Client: The target is the RNA polymerase sigma24 factor from Micrococcales, possibly a single domain of it.

Target sequence: MDEGQERAYREFAAGAIPHLHRVAYGASRDRHRADDLVQTTLEKMYVAWPRVGRTASSPLAYARKVLVRILIDEQRRAWFRREVSVDAVPEQPAYDGRLRSVEDTPELVAALARLSQRQRLAVLLRHVEGLSVAEVSESMGISESNVKAATREGLGVLREVWGASELAKGAAS

Starting minibinder sequence: SDDDDEETPAERALRRRLERMSDSGLNEFMREMLNTLDDDDDDDEDPAERRRKFRIMWILFGVMQDRQ

Predicted starting complex, target first:
């Protein structure tokens, strides 16, 4: 990679980090894991940069697909690991609706824990990154119908979480 | 690019306003934003309005993330 390509990559990476990080953080719900996911994504982009930097109309769109693929692959590996070591995994019910007190304002992480990974990715890509249904379908490798369903279901859960918090505060006060 | 990542003056003002909100105020803002989002990803939504909602959600998500 020549010096001009290296500089272009660094400029791309600096601009891409906030976009990739919001998706990675929202999906993983852990700052350190999100940092690692973004780093892995950017390393893959560096390797591909001689081709992608010249030919892709949107290197950021390409990077999002890479990140989504990593997240899907990690979910599959985590499932496989759980099959081998069952006792280590079932003790993590934090995603199962045992949010920090319903009387308190729900935290972003706890609210996202109520969603499946498909629902999180769909909502994040659609409404935080602003991708079209078609773009999310391509990134996630699922049908547009499934993107719409996952988004609707995810927003419904989030509205319920934040609606329930408002009822507990406003009505009781 | 760098220009795409740069917040406008209005967006910076929104970020500062959100950063000064109580946790209760911030969660109420999120609740209202969620009610404005289109469940049916209808192609008839104005692209400019959709982008405006995206920018607000982007800023809000960042502020809430920083509080975690």

Consultant: All the structures and binding effects we discuss are predicted by computation, not measured.

Client: The first trial makes Asn27→Ser/Phe61→Pro in the binder. What happens?

Consultant: The pair is computed to be strongly unfavorable, so the starting design remains our reference, the best so far. There, Asn27 hydrogen-bonds to target Trp162, and Phe61 nestles among target Arg22, Leu108, Leu112, Leu124 and Val128. The variant cannot be placed reliably. Proline probably disrupts binder helix 3, though the shorter serine in helix 2 may also hurt.

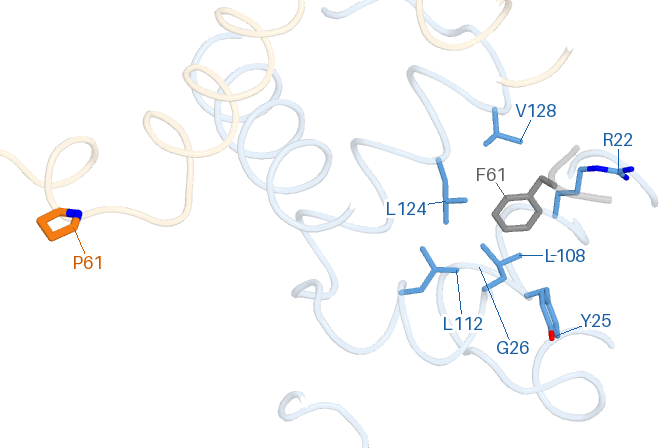
Phe61→Pro on the earlier pose near target Leu108 and Val128, with the old side chain gray, the new one orange and target residues blue. Dashes in these pictures mark polar contacts in a single prediction; the text follows the consensus of the predictions, so the two can differ.

Client: What about Leu34→Asp/Asp39→Val?

Consultant: The score is essentially level, and the reference stays. Leu34 in helix 2 lies against target Leu158 and Trp162, while loop residue Asp39 forms a salt bridge with target Arg159. The variant docks differently: Asp34 takes over that bridge and Val39 has no stable partner, so one change may offset the other.

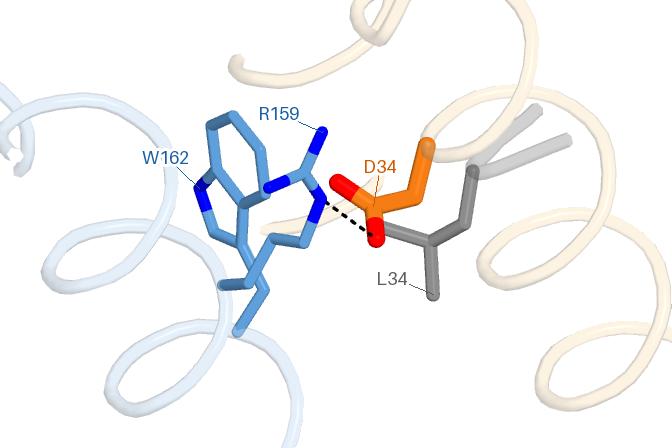
Leu34→Asp near target Arg159 and Trp162, with the old binder overlaid on the new pose.

Client: And Gln65→Glu?

Consultant: It is far inferior by the score. Gln65 in helix 3 hydrogen-bonds to target His21 and rests on Tyr25, whereas the variant has no dependable pose. Glutamate is similar in size, so its charge, or the loss of a hydrogen-bond donor, is the likely problem.

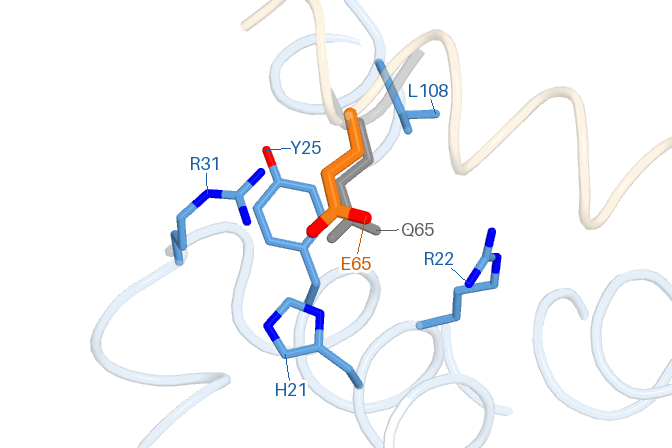
Gln65→Glu on the earlier pose, near target His21 and Tyr25.

Client: How does Arg31→Tyr fare?

Consultant: This substitution is computed to be very unfavorable. Binder Arg31, in helix 2, lies along target Trp162 and forms a salt bridge with Glu166. With tyrosine, no convincing complex emerges. A rigid, neutral ring may be a poor replacement for a flexible, charged chain.

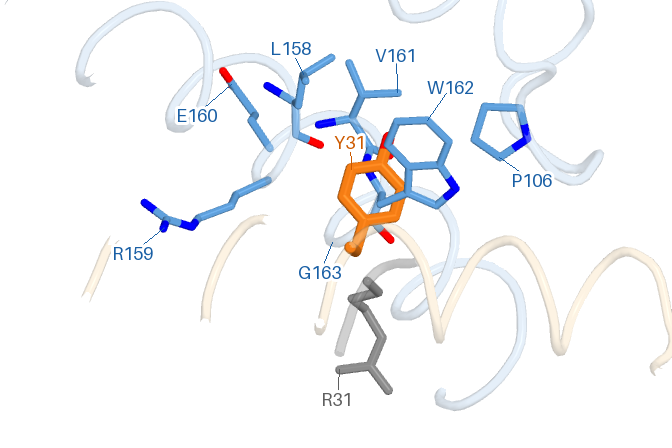
Arg31→Tyr on the earlier pose, near target Arg159 and Trp162.

Client: What does Phe61→Leu do?

Consultant: By the score, it is much inferior. Phe61 occupies the hydrophobic patch around target Leu108, Leu124 and Val128, and leucine leaves the docking uncertain. Being hydrophobic is apparently not enough here, and reach or shape may matter too.

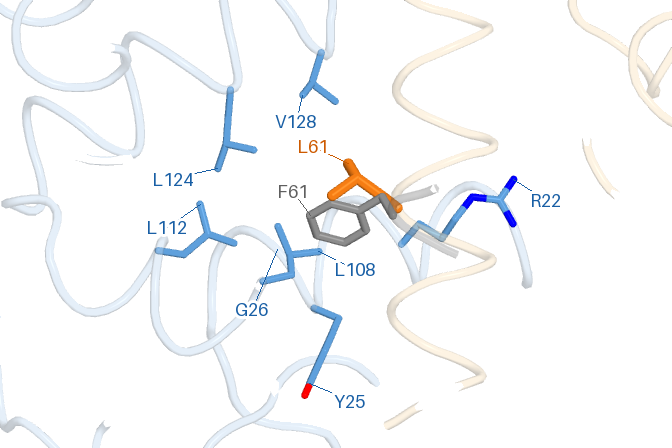
Phe61→Leu with target Leu108, Leu112, Leu124 and Val128.

Client: And Gln65→Leu?

Consultant: That is computed to be favorable and becomes the reference. Leu65 gives up the hydrogen bond to target His21, keeps Tyr25 and adds Leu108, while a backbone hydrogen bond links it to the target's Arg31. A nonpolar side chain seems to suit these neighbors. The binder's own Arg31 loses its salt bridge to target Glu166, suggesting that bridge is dispensable.

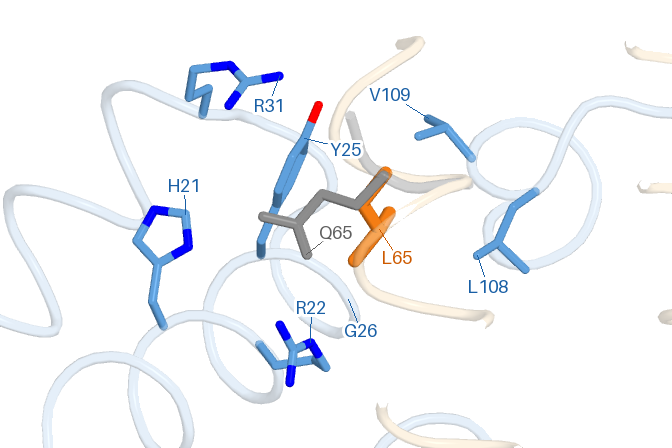
Gln65→Leu with target His21, Tyr25 and Leu108.

Client: With Leu65 in place, what comes of Asp66→Gly?

Consultant: The variant is far inferior by the score. Asp66 only grazes target Arg31, and glycine has no lasting contact, so local contacts explain little. The pose moves, however, breaking the Asn27 hydrogen bond to target Trp162 and the Asp39 bridge to target Arg159. Glycine may loosen the end of helix 3.

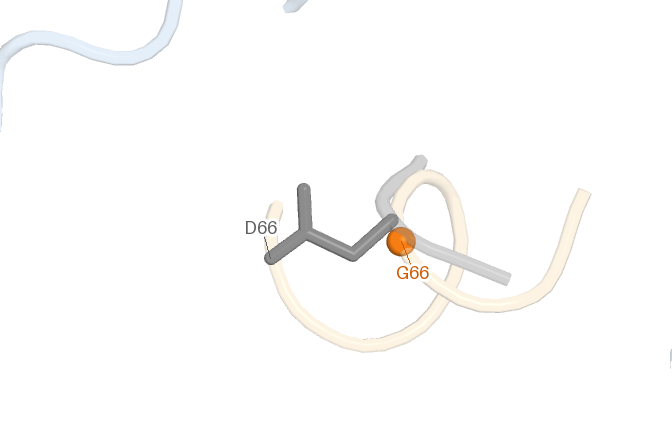
Asp66→Gly, with the old binder overlaid on the new pose and no target residue near enough to draw.

Client: What about Asn27→Phe?

Consultant: It is computed to be highly unfavorable. Asn27 fits against target Thr105, Pro106 and Trp162, hydrogen-bonding to Trp162 and the Pro106 backbone. Phenylalanine's bulky ring cannot make those bonds, which may be why no reliable pose appears.

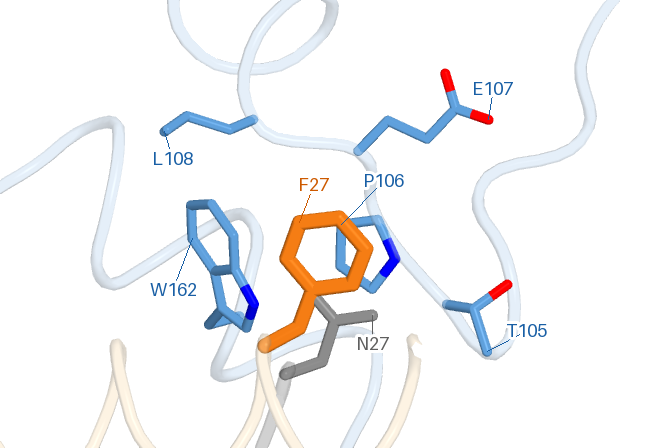
Asn27→Phe on the earlier pose, near target Thr105, Pro106 and Trp162.

Client: How about Asp40→Tyr/Met57→Leu?

Consultant: The score rates this pair as much inferior. Asp40 in the loop just brushes target Arg152, and Met57 in helix 3 skims target His127 and Val128. The variant cannot be positioned with confidence, and such faint contacts do not explain why.

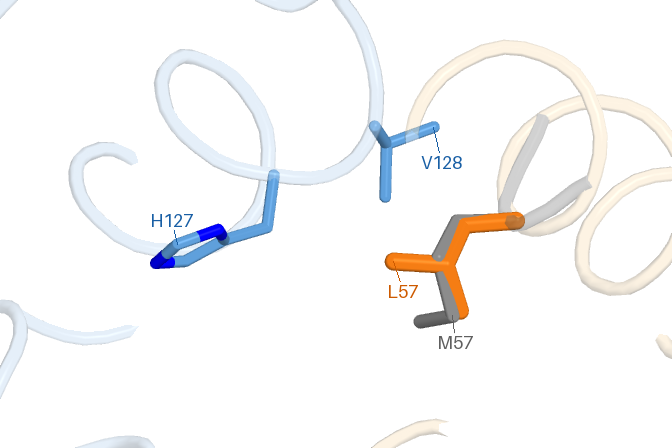
Met57→Leu on the earlier pose, near target His127 and Val128.

Client: And Arg31→His/Leu34→Asp?

Consultant: Together they are computed to be very unfavorable. Both original residues press against target Trp162, and without them there is no trustworthy pose. Asp34 is tolerated in the earlier trial with Val39, but here Asp39 remains. The cause could be crowded negative charge, lost packing or the histidine.

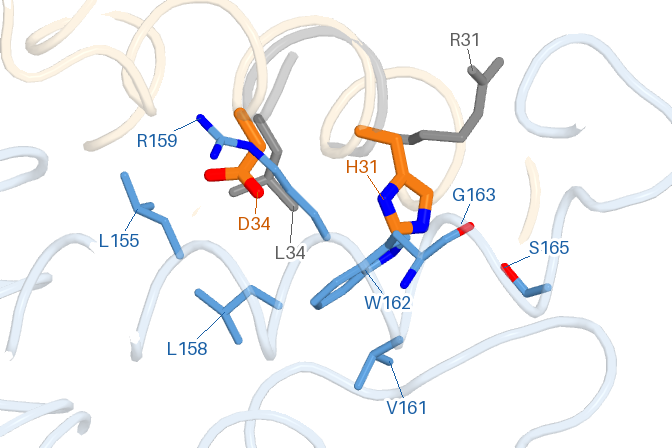
Arg31→His/Leu34→Asp on the earlier pose, near target Leu158, Arg159 and Trp162.

Client: What happens with Asp42→Asn/Leu65→Ala?

Consultant: The result is far inferior by the score. Neutral Asn42 loses the loop's salt bridge from Asp42 to target Arg126, and little Ala65 keeps target Tyr25 but no longer reaches Leu108. The binder also shifts, shedding contacts with target Arg152 and Arg159. Either substitution could be responsible.

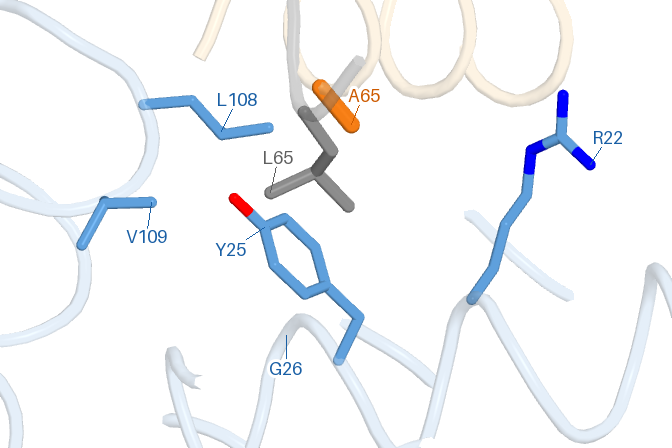
Leu65→Ala with target Tyr25 and Leu108.

Client: What about Asp5→Phe/Asn35→Asp?

Consultant: This pair is superior by the score, and both join the reference. Asp5, in the binder's opening loop, scarcely meets target His19, whereas Phe5 settles against Phe12, Gly15, Ala16, His19 and Leu60. In helix 2, Asn35 has no regular partner and Asp35 lightly touches target Arg159. The new nonpolar burial is a plausible explanation, but charge attraction may contribute.

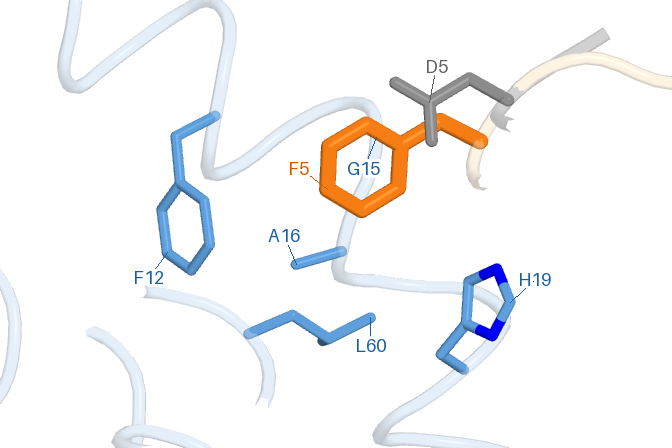
Asp5→Phe with target Phe12, Ala16, His19 and Leu60.

Client: And Arg15→Thr/Phe61→Met?

Consultant: The combination is computed to be favorable and is carried forward. In helix 1, Arg15 has no stable contact, while Thr15 grazes target Ala61 and Arg64. Met61 retains target Leu108, Leu124 and Val128 and trades Arg22 for Val68. Unbranched, flexible methionine may fit where leucine cannot. The pose also shifts, moving Phe5 onto target Tyr62 and Lys65, and neither substitution can be credited alone.

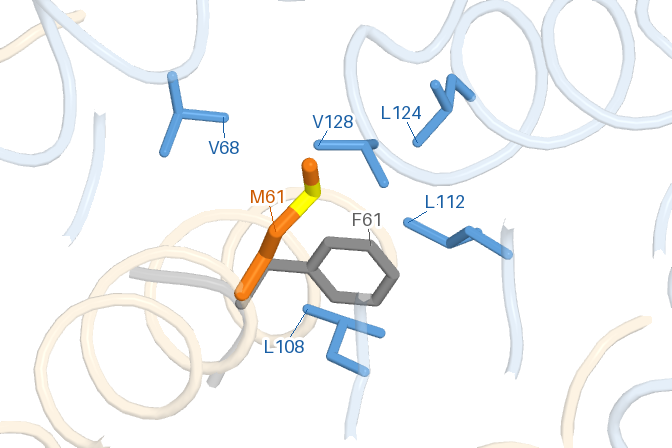
Phe61→Met near target Val68, Leu108, Leu124 and Val128, with the old binder overlaid on the new pose.

Client: How does Arg12→Asn/Leu65→Trp compare?

Consultant: It is much inferior by the score. Asn12 in helix 1 loses arginine's contact with target Ser57. Leu65 touches target Val23 and Leu108, whereas Trp65 keeps Val23 and swaps Leu108 for Arg64, Val68 and Val109. Meanwhile Met61 loses target Val68 and Leu124, so the large ring may be displacing its neighbor.

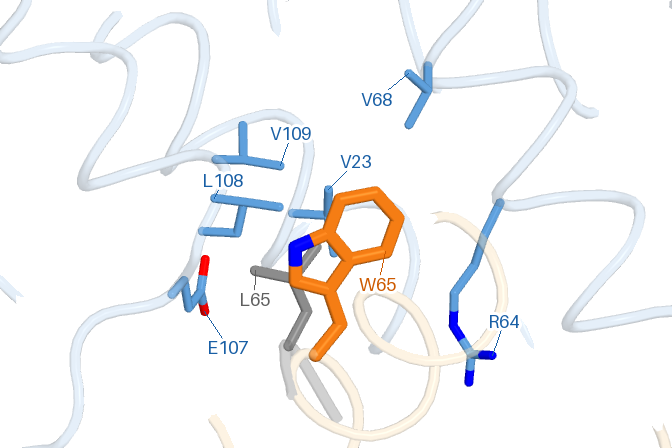
Leu65→Trp near target Val23, Val68 and Leu108, with the old binder overlaid on the new pose.

Client: What about Arg31→Phe/Asp35→Trp?

Consultant: These are computed to be strongly unfavorable. Binder Arg31 leans on target Trp162 and Glu166, with Asp35 at the edge of target Arg159, and the variant finds no clear placement. Again a ring at position 31 accompanies a large drop, although tryptophan may share the blame.

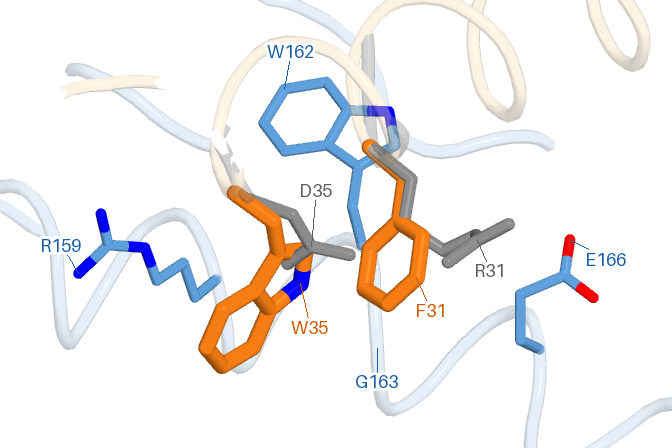
Arg31→Phe/Asp35→Trp on the earlier pose, near target Arg159, Trp162 and Glu166.

Client: And Asp39→Glu?

Consultant: It is computed to be about neutral, so the reference keeps Asp39. The longer glutamate loses the bridge to target Arg159 but lies along Lys148 and Thr151 as well as Arg152. Binder Asp40 loses its bridge to target Arg152, while the loop gains hydrogen bonds to target Arg126 and Val133. The exchanges seem to cancel.

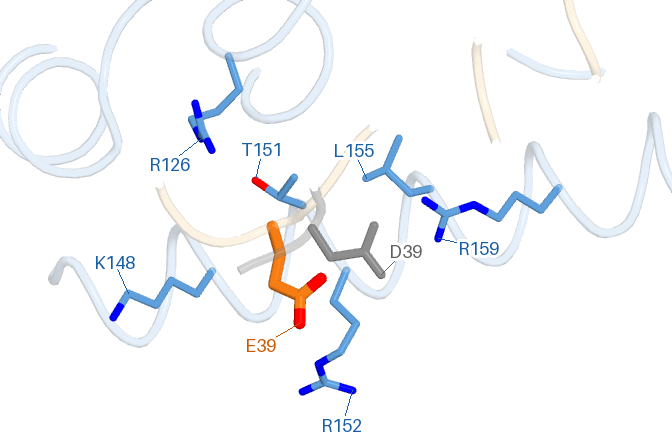
Asp39→Glu with target Lys148, Thr151, Arg152 and Arg159.

Client: What does Leu37→Gln/Trp58→Tyr give?

Consultant: A design far inferior by the score. In the loop, Gln37 keeps target His127 but loses Leu155 and the backbone hydrogen bond to Arg159. In helix 3, Trp58 spans target Lys65, Val68, Arg69 and Val128 and hydrogen-bonds to the Lys65 backbone, while Tyr58 reaches only Val128 and Glu129. Both changes reduce nonpolar surface, and either may account for the drop.

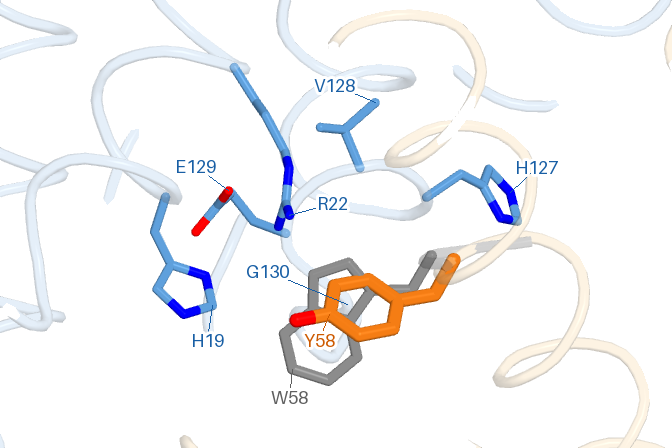
Trp58→Tyr near target Val128 and Glu129, with the old binder overlaid on the new pose.

Client: Which design is best overall?

Consultant: The one carrying Asp5→Phe/Arg15→Thr/Asn35→Asp/Phe61→Met/Gln65→Leu. It is far superior to the start by the score, and its interface is predicted with confidence.

Final sequence: SDDDFEETPAERALTRRLERMSDSGLNEFMREMLDTLDDDDDDDEDPAERRRKFRIMWILMGVMLDRQ

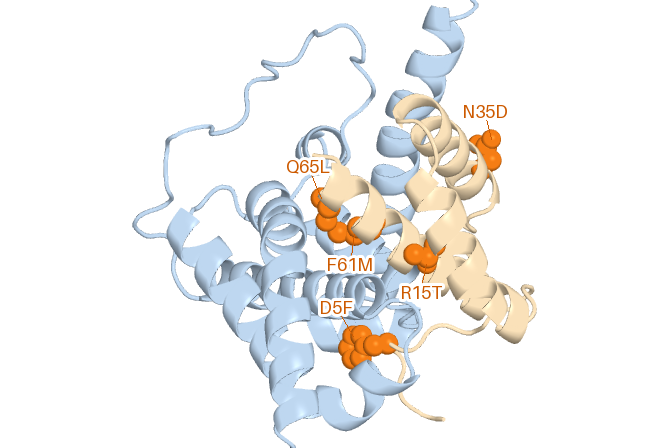
The whole final complex, with the target pale blue, the binder pale orange and side chains that differ from the start as orange spheres.

Client: So what does this target want from a binder?

Consultant: The predictions favor a well-fitted hydrophobic face on helix 3, where Phe54, Trp58, Met61 and Leu65 cover target Val23, Val68, Leu108, Leu124 and Val128. Position 61 accommodates methionine or phenylalanine, and position 65 does best with medium-sized, nonpolar leucine. On helix 2, they favor surrounding target Trp162 with a small hydrogen-bonding Asn27, a long Arg31 and nonpolar Met30 and Leu34.

In the loop between those helices, they favor Leu37 against target Leu155, and acidic residues at 39, 40 and 42 facing target Arg159, Arg152 and Arg126. An aromatic residue at position 5 appears useful near target Tyr62, although it is never tested alone.

The single substitutions argue against aromatic rings at 27 or 31, leucine at 61, glutamate at 65 and glycine at 66, where aspartate ends up bridging target Arg22 and Arg64. With less certainty, the paired ones argue against tyrosine at 58, proline at 61, and very small or very large side chains at 65.